# Tuning a helical minibinder against a DUF3788 protein

The target was a DUF3788 family protein from Phycisphaerales, possibly a single domain of the full protein. Its binding site combined strands and loops, with aromatic and aliphatic side chains alongside several charged ones.

Target sequence: MSQMPQPTHTPWIDRFNTPSIDTLLEQYESHALTLAQNALKGLTEIVETEPAIEWKGLPWRWTCVYRAEGEPEPCVYLIPTPDWPSIAMPVPASVVEELLAKRSSSRYIKETLLHACQVGHIRWAEWSIQGRAQLSDVLGLAQGIINGQPV

Starting binder sequence: GEEERQRIINILLEIAGRLEKQIHKKEVALAYYLKRRDDGDEEQQRIIAELTIQIAILKEIVRLIMEKIEELRQ

Modelled complex:
Amino acid sequence: MSQMPQPTHTPWIDRFNTPSIDTLLEQYESHALTLAQNALKGLTEIVETEPAIEWKGLPWRWTCVYRAEGEPEPCVYLIPTPDWPSIAMPVPASVVEELLAKRSSSRYIKETLLHACQVGHIRWAEWSIQGRAQLSDVLGLAQGIINGQPV
Amino acid sequence: GEEERQRIINILLEIAGRLEKQIHKKEVALAYYLKRRDDGDEEQQRIIAELTIQIAILKEIVRLIMEKIEELRQ
């Protein structure tokens, strides 16, 4: 009997049952699993806290939510979207303007920021992580915003 | 029938999920204003009040939707 993935049974979509991080990552094939694990490790090192698993509505569903120590509001999210993991950040609009003005900023980062939706003064950036270079760029941005770059 | 009930439940879950995301984004925006508060800035205080009211209304709507879903699942 072959084991076929069934999209409607995944723990990620079941709002009534909180999954573990490991359970959320089991959906991924080996390449995407490695990226998701590296994203978790990198974000945990940047924020210096463990993520919480929280239901964030649609389309994020169960999400790994990072909060800096002593801060009630999340600073970065790892979203176990189908096929490839996603990382999201709330970025102040002033910081987006600074990033867009820099010549040294990655084109991958800039393109996403240009299209990020805005709620209040917050731009909601989201990246589908499909390669190591993309992950490195996003982790570098997160490090700068969370740990030492002025807004 | 049963299929129609489940379809109604799925529509309600979709609406609630979309509202929950908007609630979260507004909560993050609100927290930024509170962290950077300037008590003398009347426009900032108005935005805080508006976000607070909007979040409360959306949360009540989600609560009612989830209550109806629970009724339909019994």

The 74-residue minibinder used mainly its first helix, which ran from the target's W55–W60 segment across Y77, P90 and W124 to the loop around H121. All structures and binding outcomes described here were predicted by computer rather than measured. Each variant was made from, and compared with, the best design so far, called the baseline.

## 1. K25I

Binder K25, in the first helix, lay against target V119 and W124. With isoleucine there, the design ranked far lower, and the replacement was dropped. I25 touched the same residues, while binder Y33 gained target G120 and binder M66 lost target R15. These small shifts do not readily explain so large a penalty.

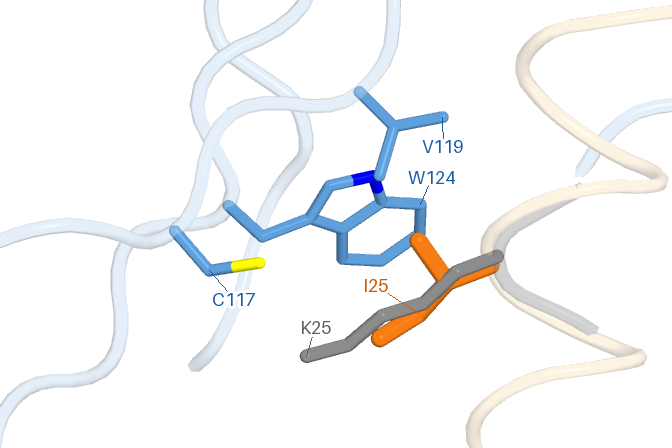
K25I near target C117, V119 and W124, with the old side chain in gray, the new one in orange and target residues in blue. The close-ups each come from a single predicted structure, whose polar contacts are dashed; some don't hold up in repeat predictions, and the text doesn't count them.

## 2. K21F/M66F

Binder K21 rested on target W60, while M66, in the binder's second helix, met target R15 and F16. The pair outperformed the baseline in silico and was carried forward.

F21 spread across target L58, P59 and W60, whereas F66 kept methionine's partners. An aromatic ring plausibly suited that hydrophobic loop better than a charged lysine, although this variant could not separate the two replacements.

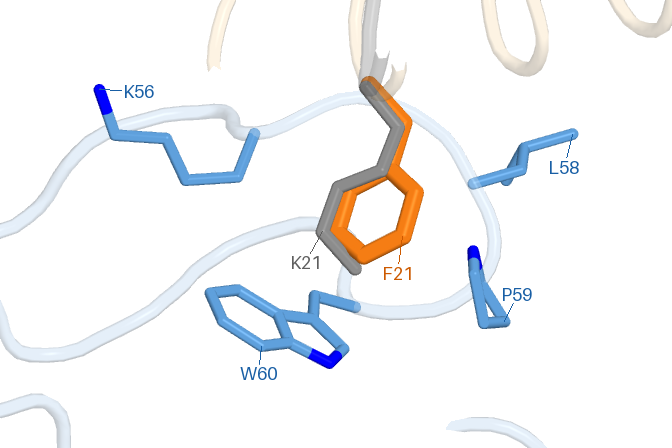
K21F beside target K56, L58, P59 and W60.

## 3. Y33D

In the new baseline, binder Y33 leaned on target H121 and hydrogen-bonded to its backbone. The calculation favored aspartate, and Y33D joined the baseline.

D33 also touched and hydrogen-bonded to H121. Binder K26, A29 and I47 gained contacts with target V119, I122 and H121, respectively, while binder K25 lost V119. The shorter side chain may have let the binder settle closer around this loop.

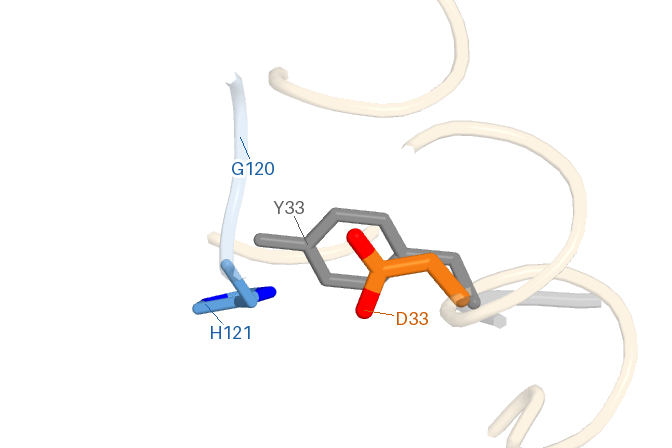
Y33D beside target G120 and H121.

## 4. G17F/K35R

Binder G17 shared a backbone-to-backbone hydrogen bond with target L58, and binder K35 formed a salt bridge with target E71. The variant ranked about level with the baseline and was not kept.

Both interactions survived. F17 added contacts with target R15, W55, G57 and L58, while binder F66 lost R15. Covering more of the target evidently did not guarantee stronger predicted binding.

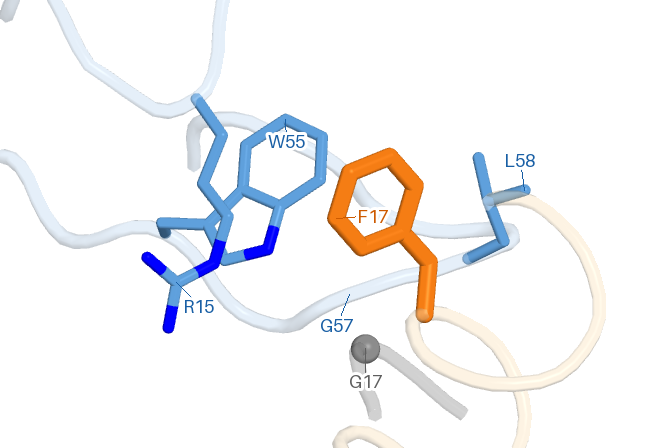
G17F among target R15, W55, G57 and L58.

## 5. R18M

Binder R18 lay alongside target L58. Methionine was neither superior nor inferior by the score, so arginine stayed. M18 still met L58, although binder F66 lost target R15. Probably either side chain offered enough nonpolar surface for the leucine.

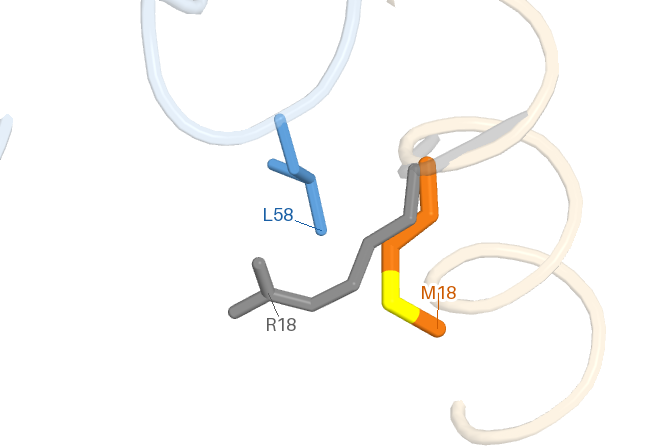
R18M next to target L58.

## 6. K25L

By now, binder K25 rested only on target W124. Leucine left the ranking essentially unchanged and was not adopted. It preserved that contact, and a backbone hydrogen bond appeared between binder L13 and target R15.

Leucine may have fitted the helix more easily than the beta-branched isoleucine, but the two were tested on different baselines.

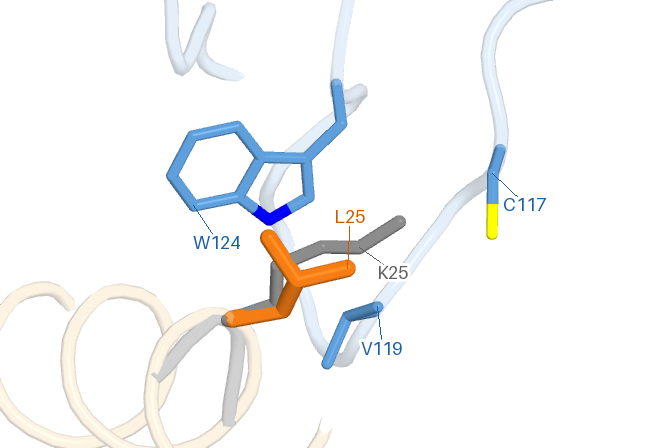
K25L near target C117, V119 and W124.

## 7. E20D

Binder E20 made a salt bridge with target R15 and a hydrogen bond to target W55. The calculation had no real preference between the two acids, and glutamate remained. D20 made both interactions, suggesting that the carboxylate could reach its partners from a shorter side chain.

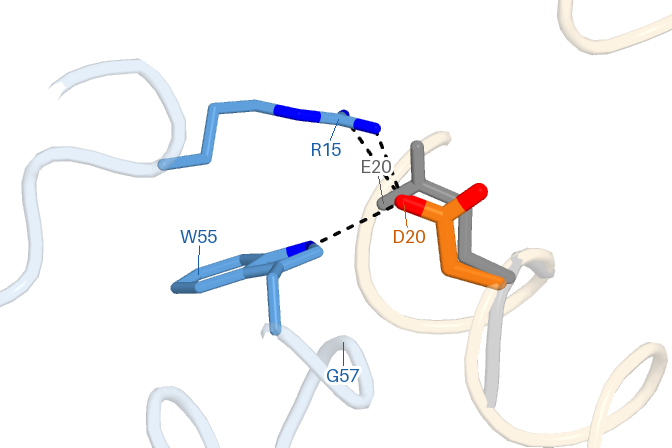
E20D with target R15, W55 and G57.

## 8. F66E

On the second helix, binder F66 touched target R15. Glutamate performed comparably in silico, leaving the baseline as it was.

E66 had no persistent target contact, despite carrying the opposite charge to R15. The ring thus seemed dispensable, which points indirectly to K21F as the useful half of variant 2.

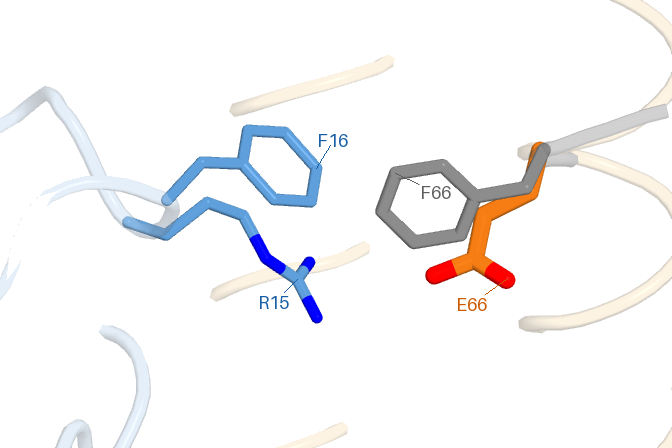
F66E near target R15 and F16.

## 9. A16V

Binder A16 only grazed target R15. The valine variant ranked about the same and was set aside. V16 remained at the fringe of R15, and binder F66 lost its contact with that arginine. The position was probably too peripheral for a little extra bulk to help.

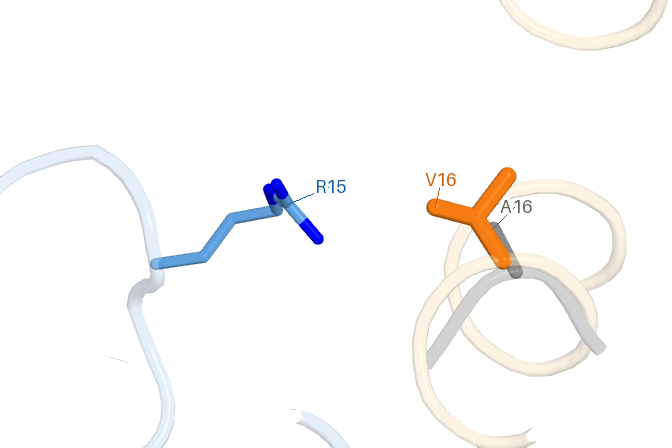
A16V near target R15.

## 10. E14D

Binder E14 sat against target L58. Shortening it to aspartate made little difference by the score, so E14 was retained. D14 still reached L58, and this contact apparently did not need the extra methylene.

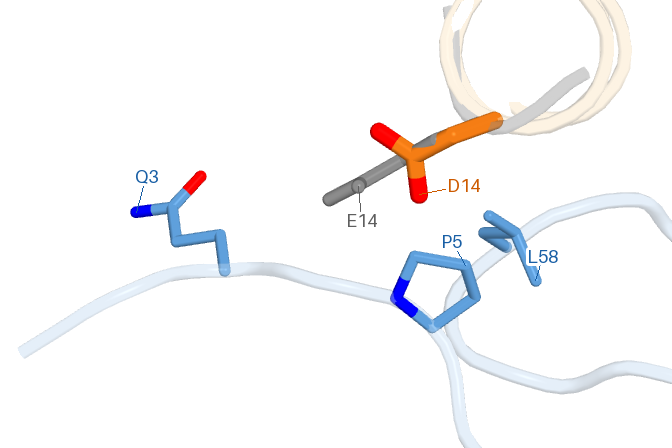
E14D with target Q3, P5 and L58.

## 11. K25G

This replacement removed the binder side chain that lay on target W124. The result was on a par with the baseline, which kept its lysine.

G25 only brushed target V119 and W124, so a side chain here seemed to contribute little. The earlier isoleucine penalty more likely reflected its shape or the starting background than the loss of lysine alone.

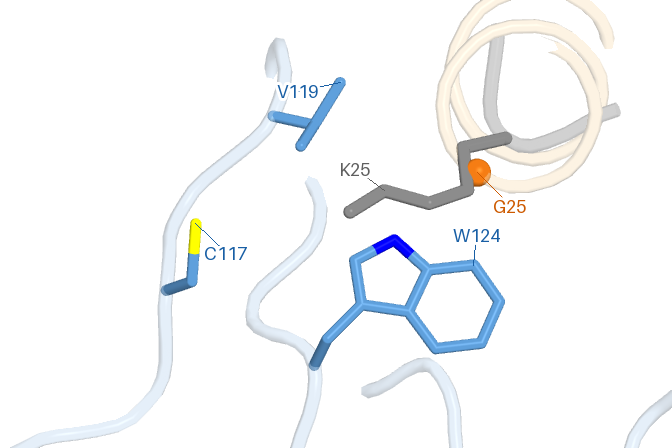
K25G near target C117, V119 and W124.

## 12. A31S

Binder A31 nestled against E73 in a target loop. Serine was neither favored nor disfavored by the calculation and was not carried forward. It held the same contact without adding a hydrogen bond, so its hydroxyl seemingly offered nothing extra.

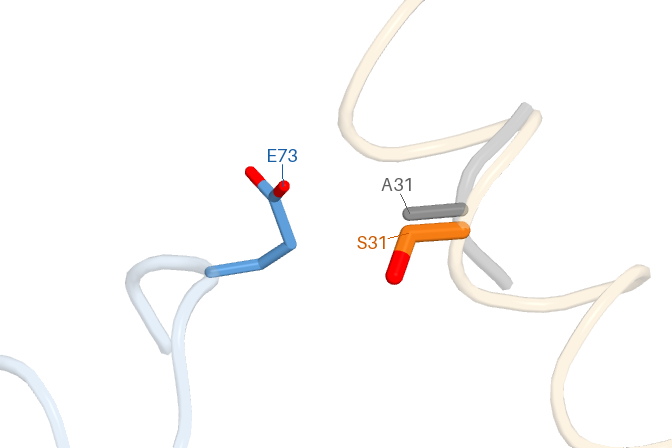
A31S beside target E73.

## 13. V28T/K35E

Binder V28 contacted target P90 and W124, while binder K35 paired with target E71. Together the replacements roughly matched the baseline in silico, and neither was kept.

T28, similar in shape to valine, held the same partners. E35 put a negative charge near E71 in place of the salt bridge, and binder H24 lost target P74. The tolerance suggests that the bridge contributed little, perhaps because water screened the charges.

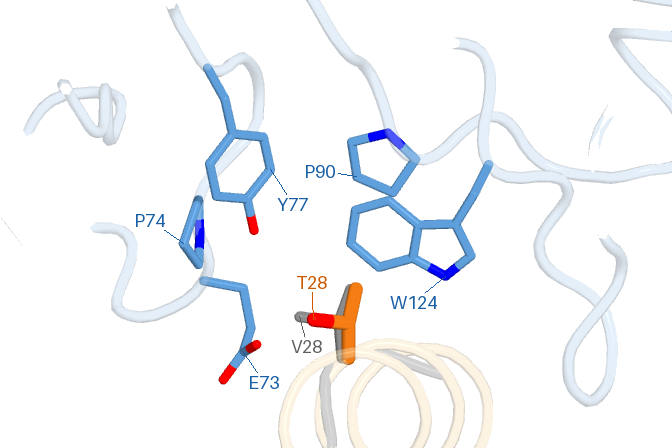
V28T among target E73, P74, Y77, P90 and W124.

## 14. F21Y/A31N

Binder F21 covered the target loop from G57 to W60, and binder A31 touched target E73. This variant ranked alongside the baseline without displacing it.

Y21 covered the same stretch, consistent with either aromatic ring suiting the loop. N31 added a hydrogen bond to E73, whose benefit may have been offset by the cost of stripping water from polar groups.

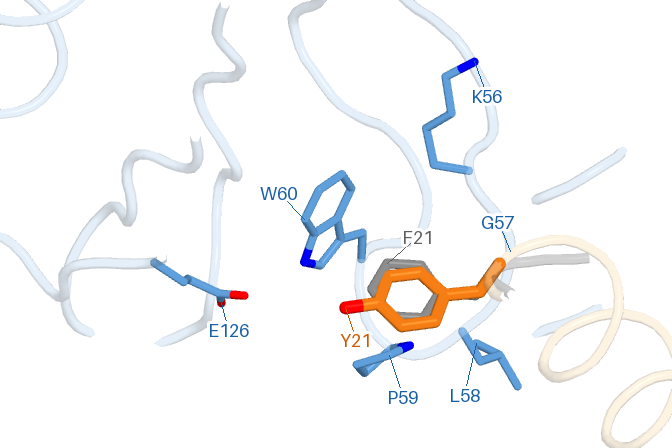
F21Y with target K56, G57, L58, P59, W60 and E126.

## 15. A31G/R63K

Binder A31 met target E73, whereas R63, in the binder's second helix, had no lasting target partner. By the score, the variant was about equal to the baseline, which stood. G31 scarcely reached E73 and K63 stayed unengaged, suggesting that neither original side chain was essential.

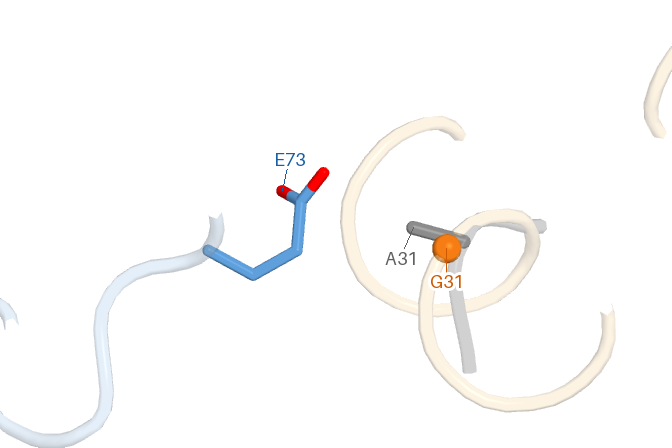
A31G beside target E73.

## 16. A31L/D33R

Binder A31 contacted target E73, and binder D33 hydrogen-bonded to target H121. The variant underperformed in silico and was discarded.

L31 reached target P72 as well as E73, and R33 kept a hydrogen bond to H121. Neighboring contacts rearranged: target V119 traded binder K26 and A29 for K25, target P74 traded binder H24 for V28, and binder Y32 gained target E73. Added bulk or the reversed charge may have shifted the helix, but neither replacement was tested alone.

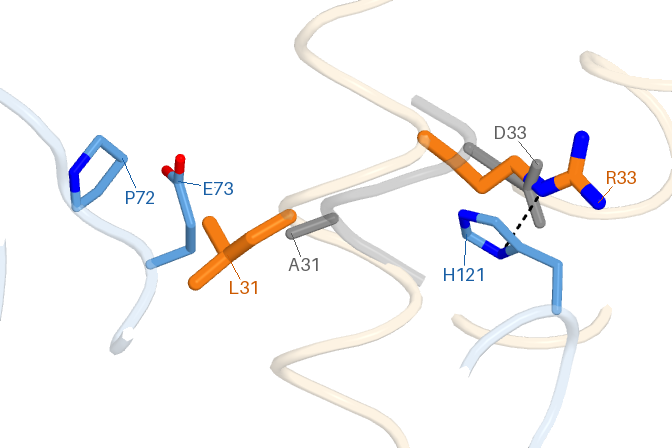
A31L/D33R with target P72, E73 and H121.

## The final design and what the target wants

The best design was variant 3, carrying K21F/Y33D/M66F. It ranked far higher than the start, and its interface was predicted with confidence.

Final binder sequence: GEEERQRIINILLEIAGRLEFQIHKKEVALAYDLKRRDDGDEEQQRIIAELTIQIAILKEIVRLIFEKIEELRQ

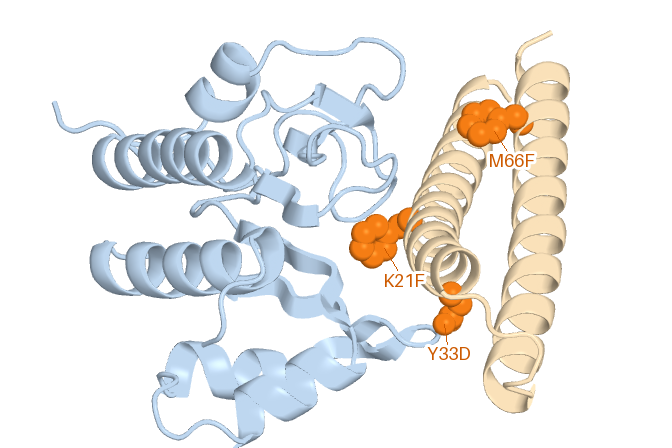
The whole final complex, with the target in pale blue, the binder in pale orange and side chains that differ from the start as orange spheres.

The predictions favored a helix with an aromatic ring at binder position 21, phenylalanine or tyrosine, over the target's G57–W60 loop. They also favored a short, acidic aspartate at position 33 beside target H121. At binder position 20, either acid engaged target R15 and W55, and at 28, valine or threonine fitted against target P90 and W124. Binder H24 hydrogen-bonded to target K56 and Y77, and binder Y32 lay against target P92, H121 and I122, but neither was varied, so their importance remains untested.

Binder positions 14, 16, 17, 18, 35, 63 and 66 tolerated the alternatives tried, and position 31 accepted small or modest polar residues. The calculations argued against isoleucine at 25, at least in the starting design, and against leucine at 31 combined with arginine at 33.